The surface this nanobody covers on its target, a PTS EIIA type-4 domain-containing protein from Lactobacillaceae, is mostly helical, with hydrophobic patches beside acidic side chains. All structures and binding outcomes here are computed predictions, not measurements.

Target: MLAIIVTGHGEFTRGILQSAEMIFGKAQKVMAVTLGPNESVEDLVNHYRVAIQSMQPVSELLFLVDLWGGAPFNAAQQVVAQAPEKYGLIAGLNLPMLIEALTIQDQPLELVVPHLVRAAQGGVRHLDLSAQDDDED

Starting binder: QVQLVESGGGLVRPGGSLRLSCAASGSNSFFLRMGWYRQAPGKQRELVARITFFSFAIYADSVKGRFTISRDNAKNAVYLQMNSLKPEDTAVYYCNATNVFGGELDYWGQGTQVTVSS

This is the structural model for those sequences.
């Protein structure tokens, strides 16, 4: 089972996990790790290592990060670099990405990553009301 | 209340094709998974294929390369395209949809018969 760390700034990480669990149900091997207001990248790397230890045994791990290039991204990147064949990182976390990650957590990391990128992108849609009247019964 | 209604079953010769359809009606539901199971006489119900809301598909080894699952989320519908059918595919095929929200785990259709014989 793929281990997952949901990470980012502030209450976003805990909140998005709560929302995903309302829809998916109780998830296993998933932890929210948030960047605190006075924490460094090094502090966050240590928090990730503690979280990984608490989820053992871990064969494959996926970081789901709020923003590309932010402190959680940089910290997660350092951890991924230590096991790049077993650890992955996706930034731009949204609720579609997280729900799908929980749903396919039993699948290999190499299949999960490209699929989650597509699911996250596919979950961002604009409602075009200009055609709605034609579909009305 | 969610109701699953299958269609598209029937009698076909070996090597033929069938397309099964299943639509969900009732309350508005977000199905994390939809899929097809089958049960042959004297056997246990087995997974044929399942597909997630964002189209991650899993197949039983016995049908890989011959069957294709797809879904239409706007219609709450799931489809099974069955090609190169064999007598071993003869079974009652059941539509399944999974929603953990609200405490219910699985919904099942009543089944549709697929018979593959000369």
């Amino acid at each position: 089972m793929l281990a997952i760390i949901v990470t980012g700034h502030g209450e976003f990480t805990r909140g998005i996990l709560q929302s995903a669990e309302m829809i998916f149900g109780k998830a296993q091997k998933v932890m929210a790790v948030t960047l605190g207001p006075n924490e460094s990248v090094e502090d966050l790397v240590n928090h990730y290592r503690v979280a990984i230890q608490s989820m053992q045994p871990v064969s494959e791990l996926l970081f789901l990060v709020d923003l590309w290039g932010g402190a959680p991204f940089n910290a997660a990147q350092q951890v991924v670099a230590q096991a790049p064949e077993k650890y992955g990182l996706i930034a731009g976390l949204n609720l579609p990405m997280l729900i799908e990650a929980l749903t396919i957590q039993d699948q290999p990391l190499e299949l999960v990553v490209p699929h989650l990128v597509r699911a996250a992108q596919g979950g961002v849609r604009h409602l075009d009301l200009s055609a709605q009247d034609d579909d009305e019964d | 209340q969610v109701q699953l209604v299958e269609s598209g079953g029937g009698l076909v010769r070996p090597g033929g094709s069938l397309r099964l359809s299943c639509a969900a009606s009732g309350s508005n539901s977000f199905f994390l998974r939809m899929g097809w199971y089958r049960q042959a006489p004297g056997k246990q119900r087995e997974l044929v294929a399942r597909i997630t809301f964002f189209s991650f598909a899993i197949y039983a080894d016995s049908v890989k390369g011959r069957f294709t699952i797809s879904r239409d989320n706007a219609k709450n519908a799931v489809y099974l395209q069955m090609n190169s059918l064999k007598p071993e595919d003869t079974a009652v095929y059941y539509c399944n949809a999974t929603n953990v929200f609200g405490g219910e785990l699985d919904y099942w259709g009543q089944g549709t018969q697929v018979t593959v014989s000369s």

Numbering is sequential along each chain, not by an antibody scheme. Initially, the binder's CDR2 loop sets Phe54 and Phe56 against target helices, while its Thr52 hydrogen-bonds to target Glu100 and its Arg50 pairs with target Asp106. CDR1 and CDR3 reach target Ile23 and Phe24. Each round makes substitutions in the best binder so far, the incumbent.

What follows from changing phenylalanine 54 to leucine, phenylalanine 56 to methionine and phenylalanine 101 to tyrosine? Predicted binding is greatly reduced. The original CDR2 rings rest on target Pro96, Ala119, Ile104 and Leu111, whereas the variant cannot be placed reliably, perhaps for lack of their broad hydrophobic faces.

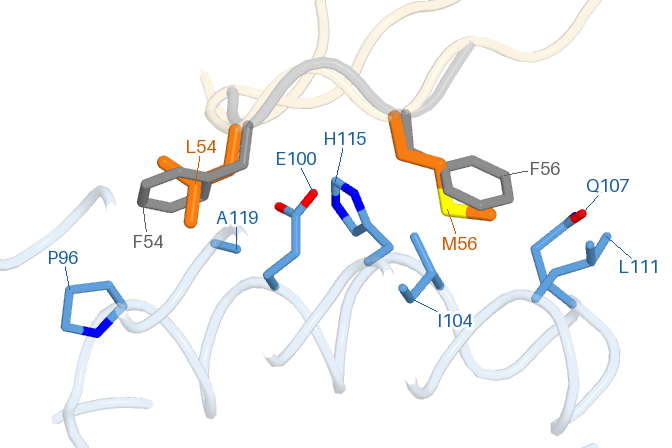
Phenylalanine 54 to leucine and phenylalanine 56 to methionine near target Pro96 and Ile104, with old side chains gray, new ones orange and target residues blue. Only one of the repeated predictions is pictured each time, with dashes for its possible hydrogen bonds; some don't hold up in repeat predictions, and the text doesn't count them.

How do threonine 52 to isoleucine, phenylalanine 54 to tyrosine and serine 55 to threonine fare? The modelled interface deteriorates sharply, leaving no dependable binding mode. Isoleucine cannot supply threonine's hydrogen bond to target Glu100, a plausible contributor.

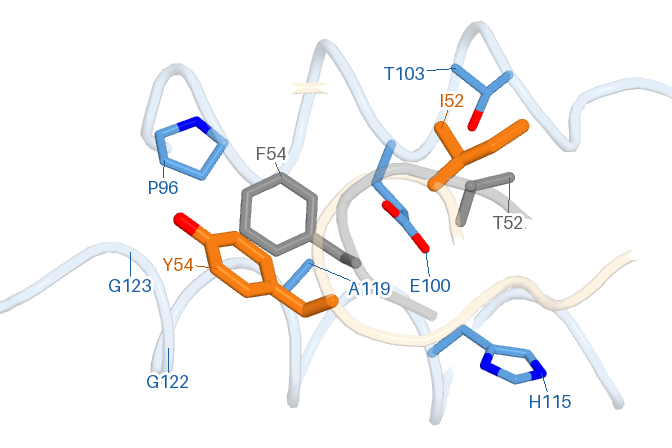
Threonine 52 to isoleucine and phenylalanine 54 to tyrosine, near target Pro96 and Glu100.

What about arginine 33 to isoleucine, phenylalanine 53 to leucine and threonine 98 to arginine? Predicted binding is improved, and all three enter the incumbent. Binder position 33 gives up its hydrogen bond to target Thr103, but binder Leu32 gains target Ile99, and binder Phe54 reaches target Gly123 and hydrogen-bonds through its backbone to Glu100. The new side chains scarcely meet the target, so the benefit seems indirect.

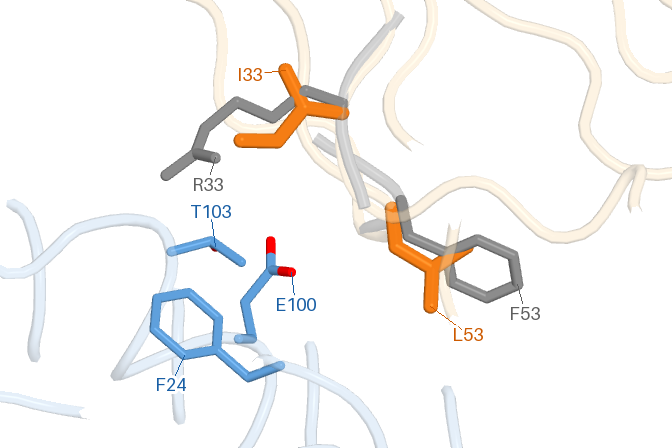
Arginine 33 to isoleucine and phenylalanine 53 to leucine, with target Glu100 and Thr103.

Where do leucine 32 to glutamine, phenylalanine 56 to methionine and arginine 98 to glutamine lead? Predicted binding is essentially unchanged, so the incumbent stays. The binder shifts, and its Gln32 keeps only target Phe24. Its Met56 loses target Leu111 but retains Ile104, Gln107 and His115, suggesting that a flexible hydrophobic chain can stand in for this ring.

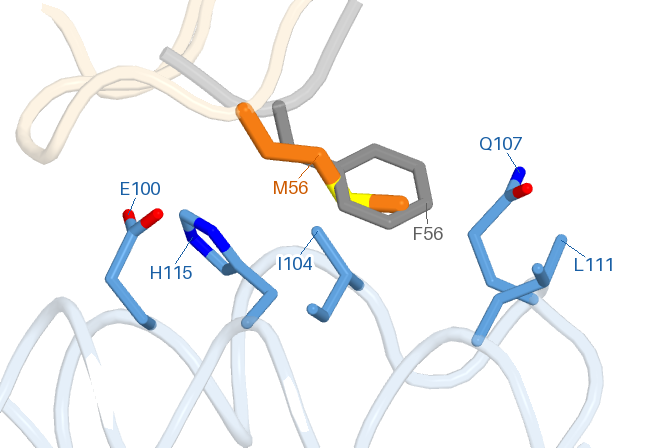
Phenylalanine 56 to methionine, among target Ile104, Leu111 and His115.

What comes of leucine 32 to isoleucine, phenylalanine 54 to tryptophan and arginine 98 to asparagine? The variant is a poorer predicted binder. Tryptophan keeps the old ring's contacts and adds target Gly122, while isoleucine loses target Ile23 and Ile99. Extra contact at one position does not guarantee a better whole.

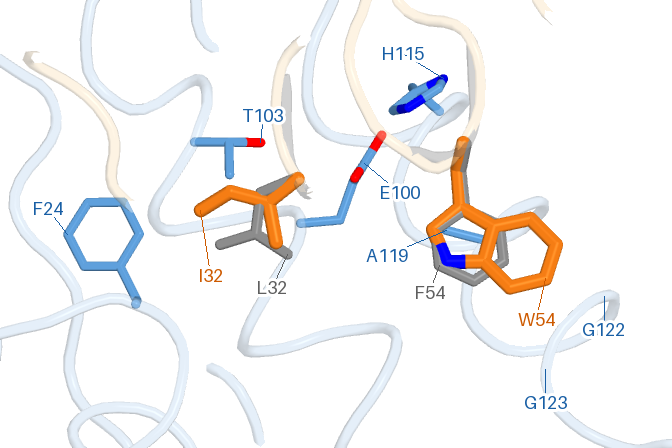
Leucine 32 to isoleucine and phenylalanine 54 to tryptophan, with target Phe24 and Gly122.

What happens with threonine 52 to lysine, phenylalanine 56 to tyrosine and phenylalanine 101 to tyrosine? They are predicted to impair binding severely, and no credible complex emerges. Although lysine complements target Glu100 in charge, it may be too long for the space where threonine makes its hydrogen bond.

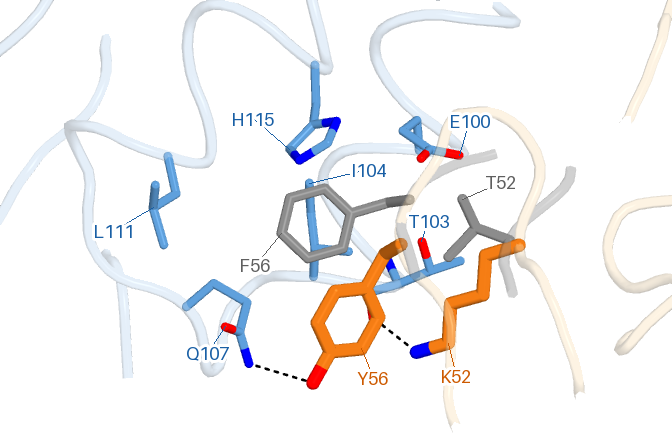
Threonine 52 to lysine and phenylalanine 56 to tyrosine, near target Glu100 and Ile104.

And if threonine 52 to isoleucine accompanies the same two tyrosine substitutions? Predicted binding again falls far below the incumbent's, with placement uncertain. Both rounds remove the hydroxyl that bonds to target Glu100 and add one to the ring beside target Leu111, and either change could be costly.

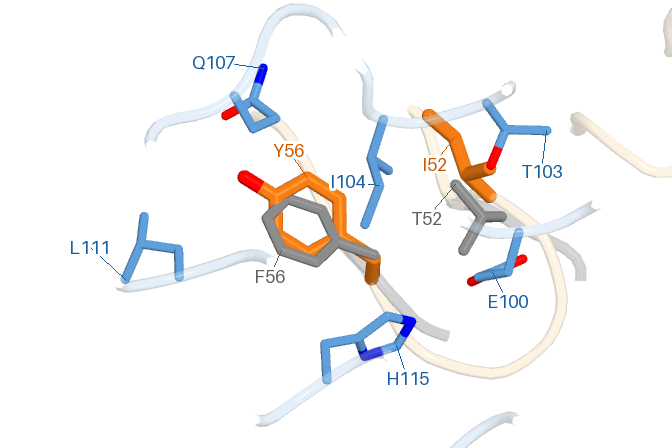
Threonine 52 to isoleucine and phenylalanine 56 to tyrosine, overlaid on the earlier pose near target Glu100 and Leu111.

How does the binder take phenylalanine 56 to lysine, isoleucine 58 to leucine and valine 100 to proline? It becomes a much poorer predicted binder, without a settled orientation. Lysine brings charge where the ring covered target Ile104 and Leu111, probably a mismatch, and proline replaces a valine that touched target Ile23.

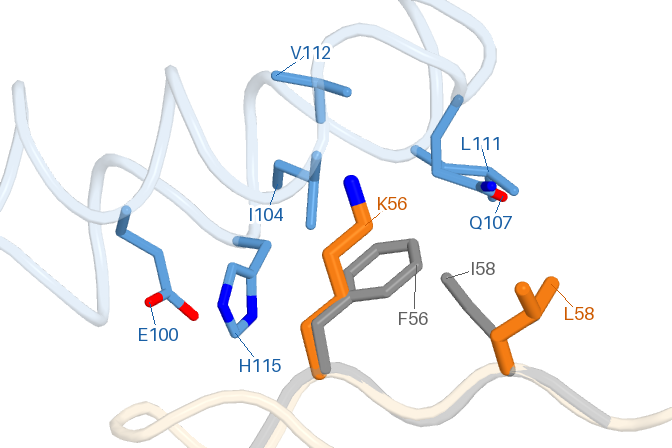
Phenylalanine 56 to lysine and isoleucine 58 to leucine, overlaid on the earlier pose near target Gln107 and Leu111.

What is the effect of serine 29 to phenylalanine, threonine 52 to serine and asparagine 99 to aspartate? Predicted binding is reduced. Serine preserves the hydrogen bond to target Glu100, and the other two positions make no lasting contact. Binder Leu32 loses target Ile23, Phe24 and Ile99, but the responsible substitution is unclear.

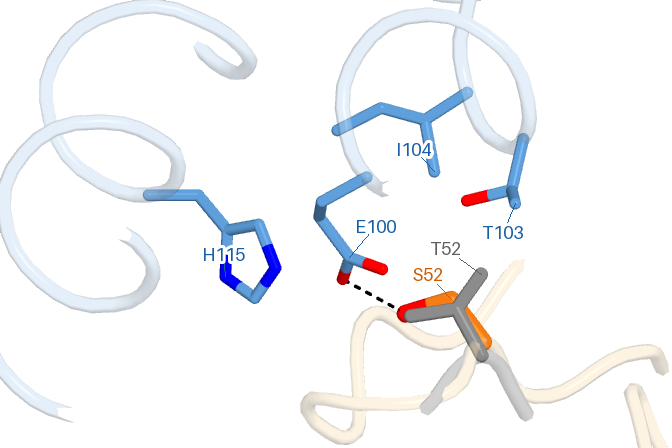
Threonine 52 to serine, beside target Glu100 and Thr103.

What do phenylalanine 54 to leucine, phenylalanine 56 to tryptophan and phenylalanine 101 to leucine produce? The modelled interface deteriorates badly, and its geometry becomes uncertain. All three remain hydrophobic, so shape may matter where the CDR2 rings meet target Pro96 and Ile104.

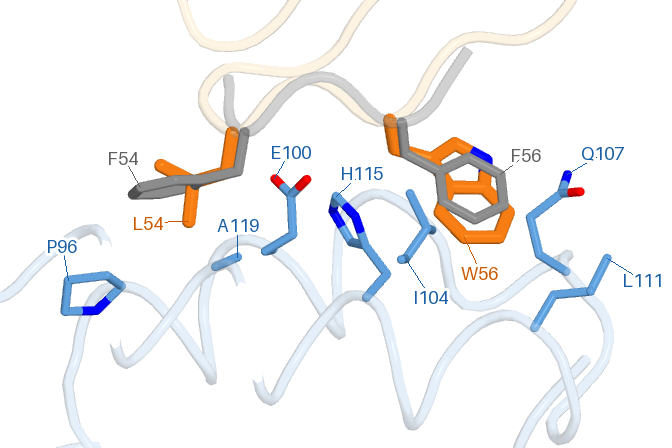
Phenylalanine 54 to leucine and phenylalanine 56 to tryptophan, near target Pro96 and Ile104.

How about leucine 32 to tyrosine, isoleucine 58 to tyrosine and arginine 98 to methionine? Predicted binding is greatly reduced. Binder Tyr32 loses target Thr103, yet binder Tyr58 goes beyond isoleucine's contact with target Gln107, adding hydrogen bonds to Asp106 and the Thr103 backbone. The contacts do not explain so large a decline.

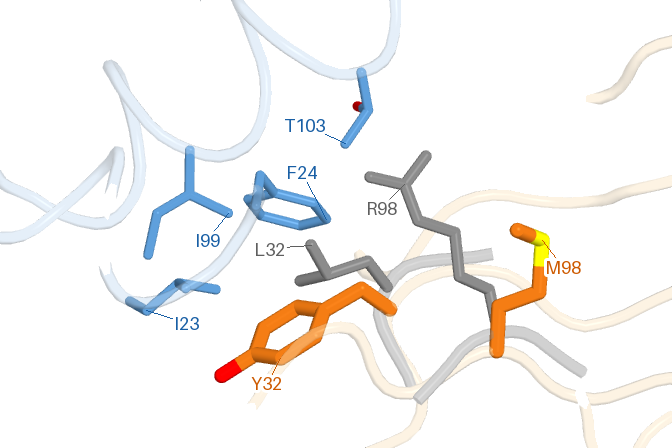
Leucine 32 to tyrosine and arginine 98 to methionine, with target Ile23, Phe24 and Ile99.

What results from leucine 32 to threonine, threonine 52 to histidine and valine 100 to alanine? This is a far poorer predicted binder, with no trustworthy placement. The smaller side chains may cover target Ile23 less well, and histidine may crowd target Glu100.

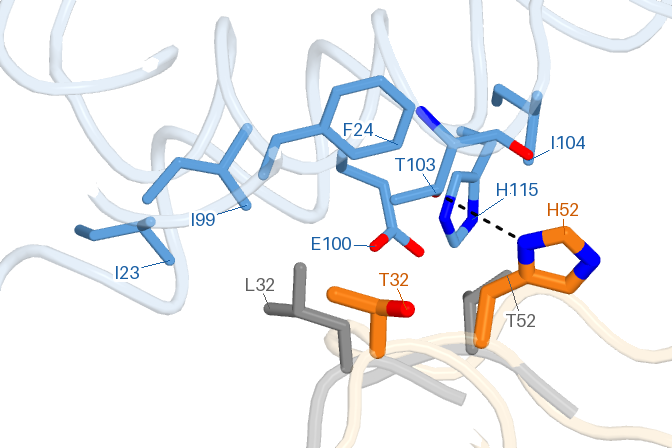
Leucine 32 to threonine and threonine 52 to histidine, near target Ile23 and Glu100.

How do asparagine 99 to proline, glycine 102 to asparagine and leucine 105 to proline fare? The modelled interface improves, making this the incumbent. None of these positions holds the target before or after, but binder Phe101 now lies against target Phe24 and Gly25 and forms a backbone-to-backbone hydrogen bond with Ile23. Binder Leu32 meanwhile releases target Phe24 and Ile99. Prolines restrict backbone motion, so the trio may favor a useful CDR3 shape.

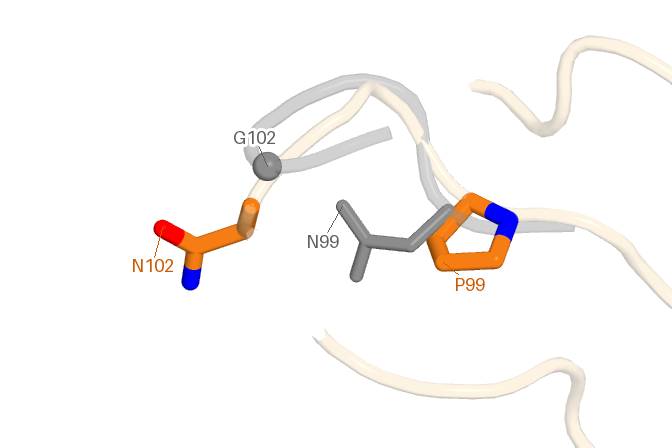
Asparagine 99 to proline and glycine 102 to asparagine, with no target residue close enough to draw.

What follows from phenylalanine 30 to tyrosine, phenylalanine 56 to glutamate and valine 100 to tryptophan? They are predicted to impair binding heavily, leaving the complex ill defined. A carboxylate probably suits target Ile104 and Leu111 poorly, and tryptophan may overfill valine's place beside target Ile23.

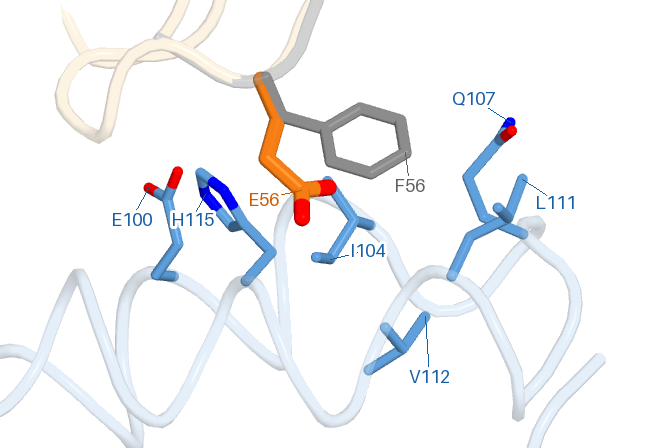
Phenylalanine 56 to glutamate, overlaid on the earlier pose near target Ile104 and Leu111.

What about leucine 32 to glutamine, phenylalanine 54 to methionine and valine 100 to tryptophan? Predicted binding drops steeply, and the new contacts cannot be read reliably. The old residues touched target Ile23 and the patch around Pro96, so both areas may be disturbed together.

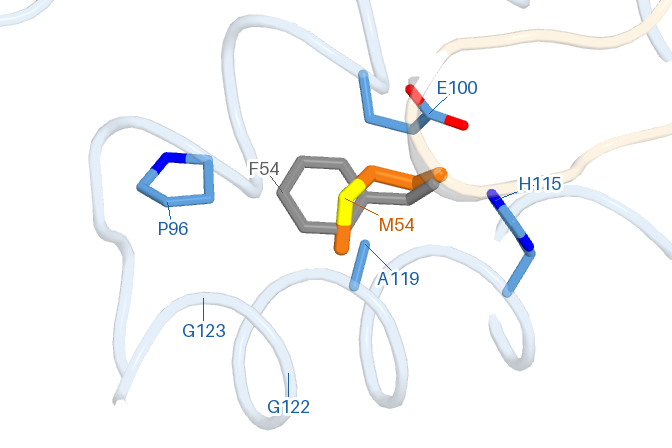
Phenylalanine 54 to methionine, among target Pro96, Ala119 and Gly123.

Where do phenylalanine 56 to asparagine, isoleucine 58 to leucine and arginine 98 to tryptophan lead? The modelled interface deteriorates greatly, with no convincing arrangement. Asparagine is small and polar for the patch at target Leu111. Binder Arg98 now hydrogen-bonds to the target Phe24 backbone in the incumbent, so replacing it may also cost.

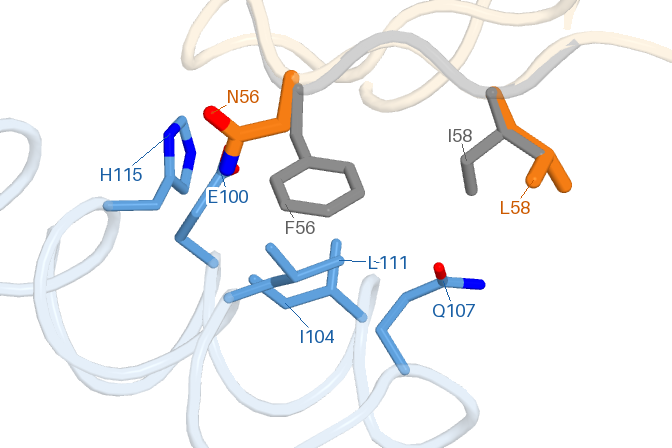
Phenylalanine 56 to asparagine and isoleucine 58 to leucine, overlaid on the earlier pose near target Gln107 and Leu111.

What comes of phenylalanine 54 to leucine, phenylalanine 56 to tyrosine and arginine 98 to serine? The result is a much poorer predicted binder, of uncertain orientation. Both CDR2 rings on the target helices change, and serine is probably too short to reproduce arginine's hold on target Phe24.

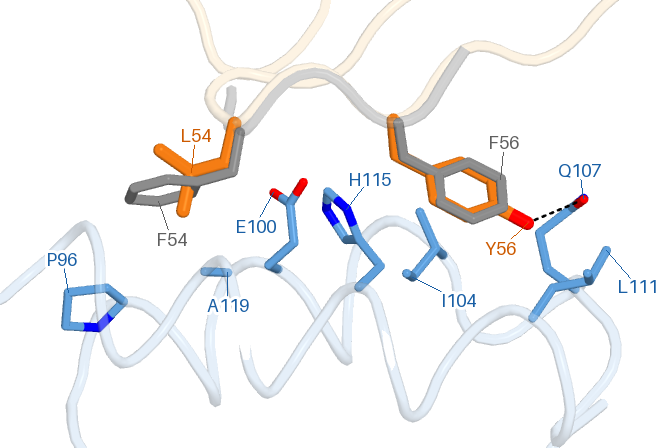
Phenylalanine 54 to leucine and phenylalanine 56 to tyrosine, near target Pro96 and His115.

What happens with phenylalanine 30 to tyrosine, arginine 50 to lysine and arginine 98 to lysine? Predicted binding is reduced. Binder Lys50 loses the salt bridge to target Asp106, and binder Lys98 and Phe101 lose target Phe24. Charge is conserved, so arginine's reach and hydrogen-bonding geometry may be what is missing.

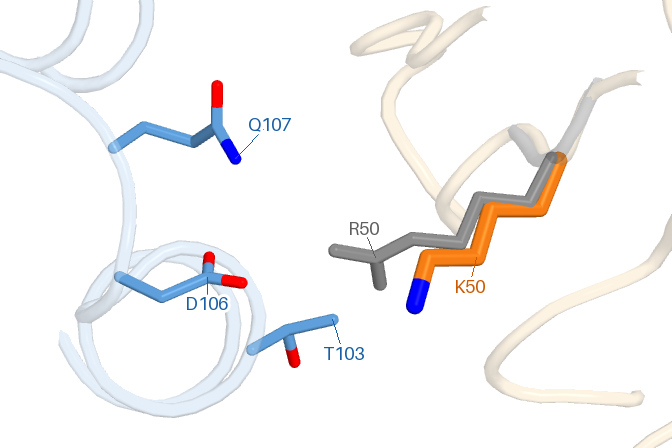
Arginine 50 to lysine, near target Asp106.

The best design overall comes from round thirteen and is a far better predicted binder than the start, though its interface is modelled with only moderate confidence. It carries Ile33, Leu53, Arg98, Pro99, Asn102 and Pro105.

Final binder: QVQLVESGGGLVRPGGSLRLSCAASGSNSFFLIMGWYRQAPGKQRELVARITLFSFAIYADSVKGRFTISRDNAKNAVYLQMNSLKPEDTAVYYCNARPVFNGEPDYWGQGTQVTVSS

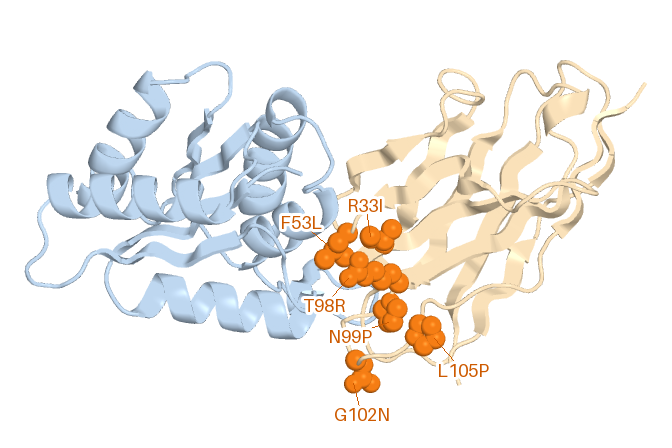
The final complex, target pale blue and binder pale orange, with side chains that differ from the start as orange spheres.

The predictions favor a binder with hydrophobic rings in CDR2: Phe54 against target Pro96, Ala119 and Gly123, and Phe56 against target Ile104, Leu111 and His115, where methionine also seems tolerated. Beside these, they favor a small hydroxyl side chain, Thr52, for target Glu100, Arg50 for target Asp106, and Ile58 against target Gln107. Around target Ile23 and Phe24, they favor the binder's hydrophobic Leu32, Val100 and Phe101, with Arg98 reaching the target backbone from a proline-containing CDR3.

They disfavor polar or charged residues at binder position 56, bulk at 52, replacement of Phe54, and lysine in place of the contacting arginines. Because substitutions always come in groups, each single-position preference remains an inference.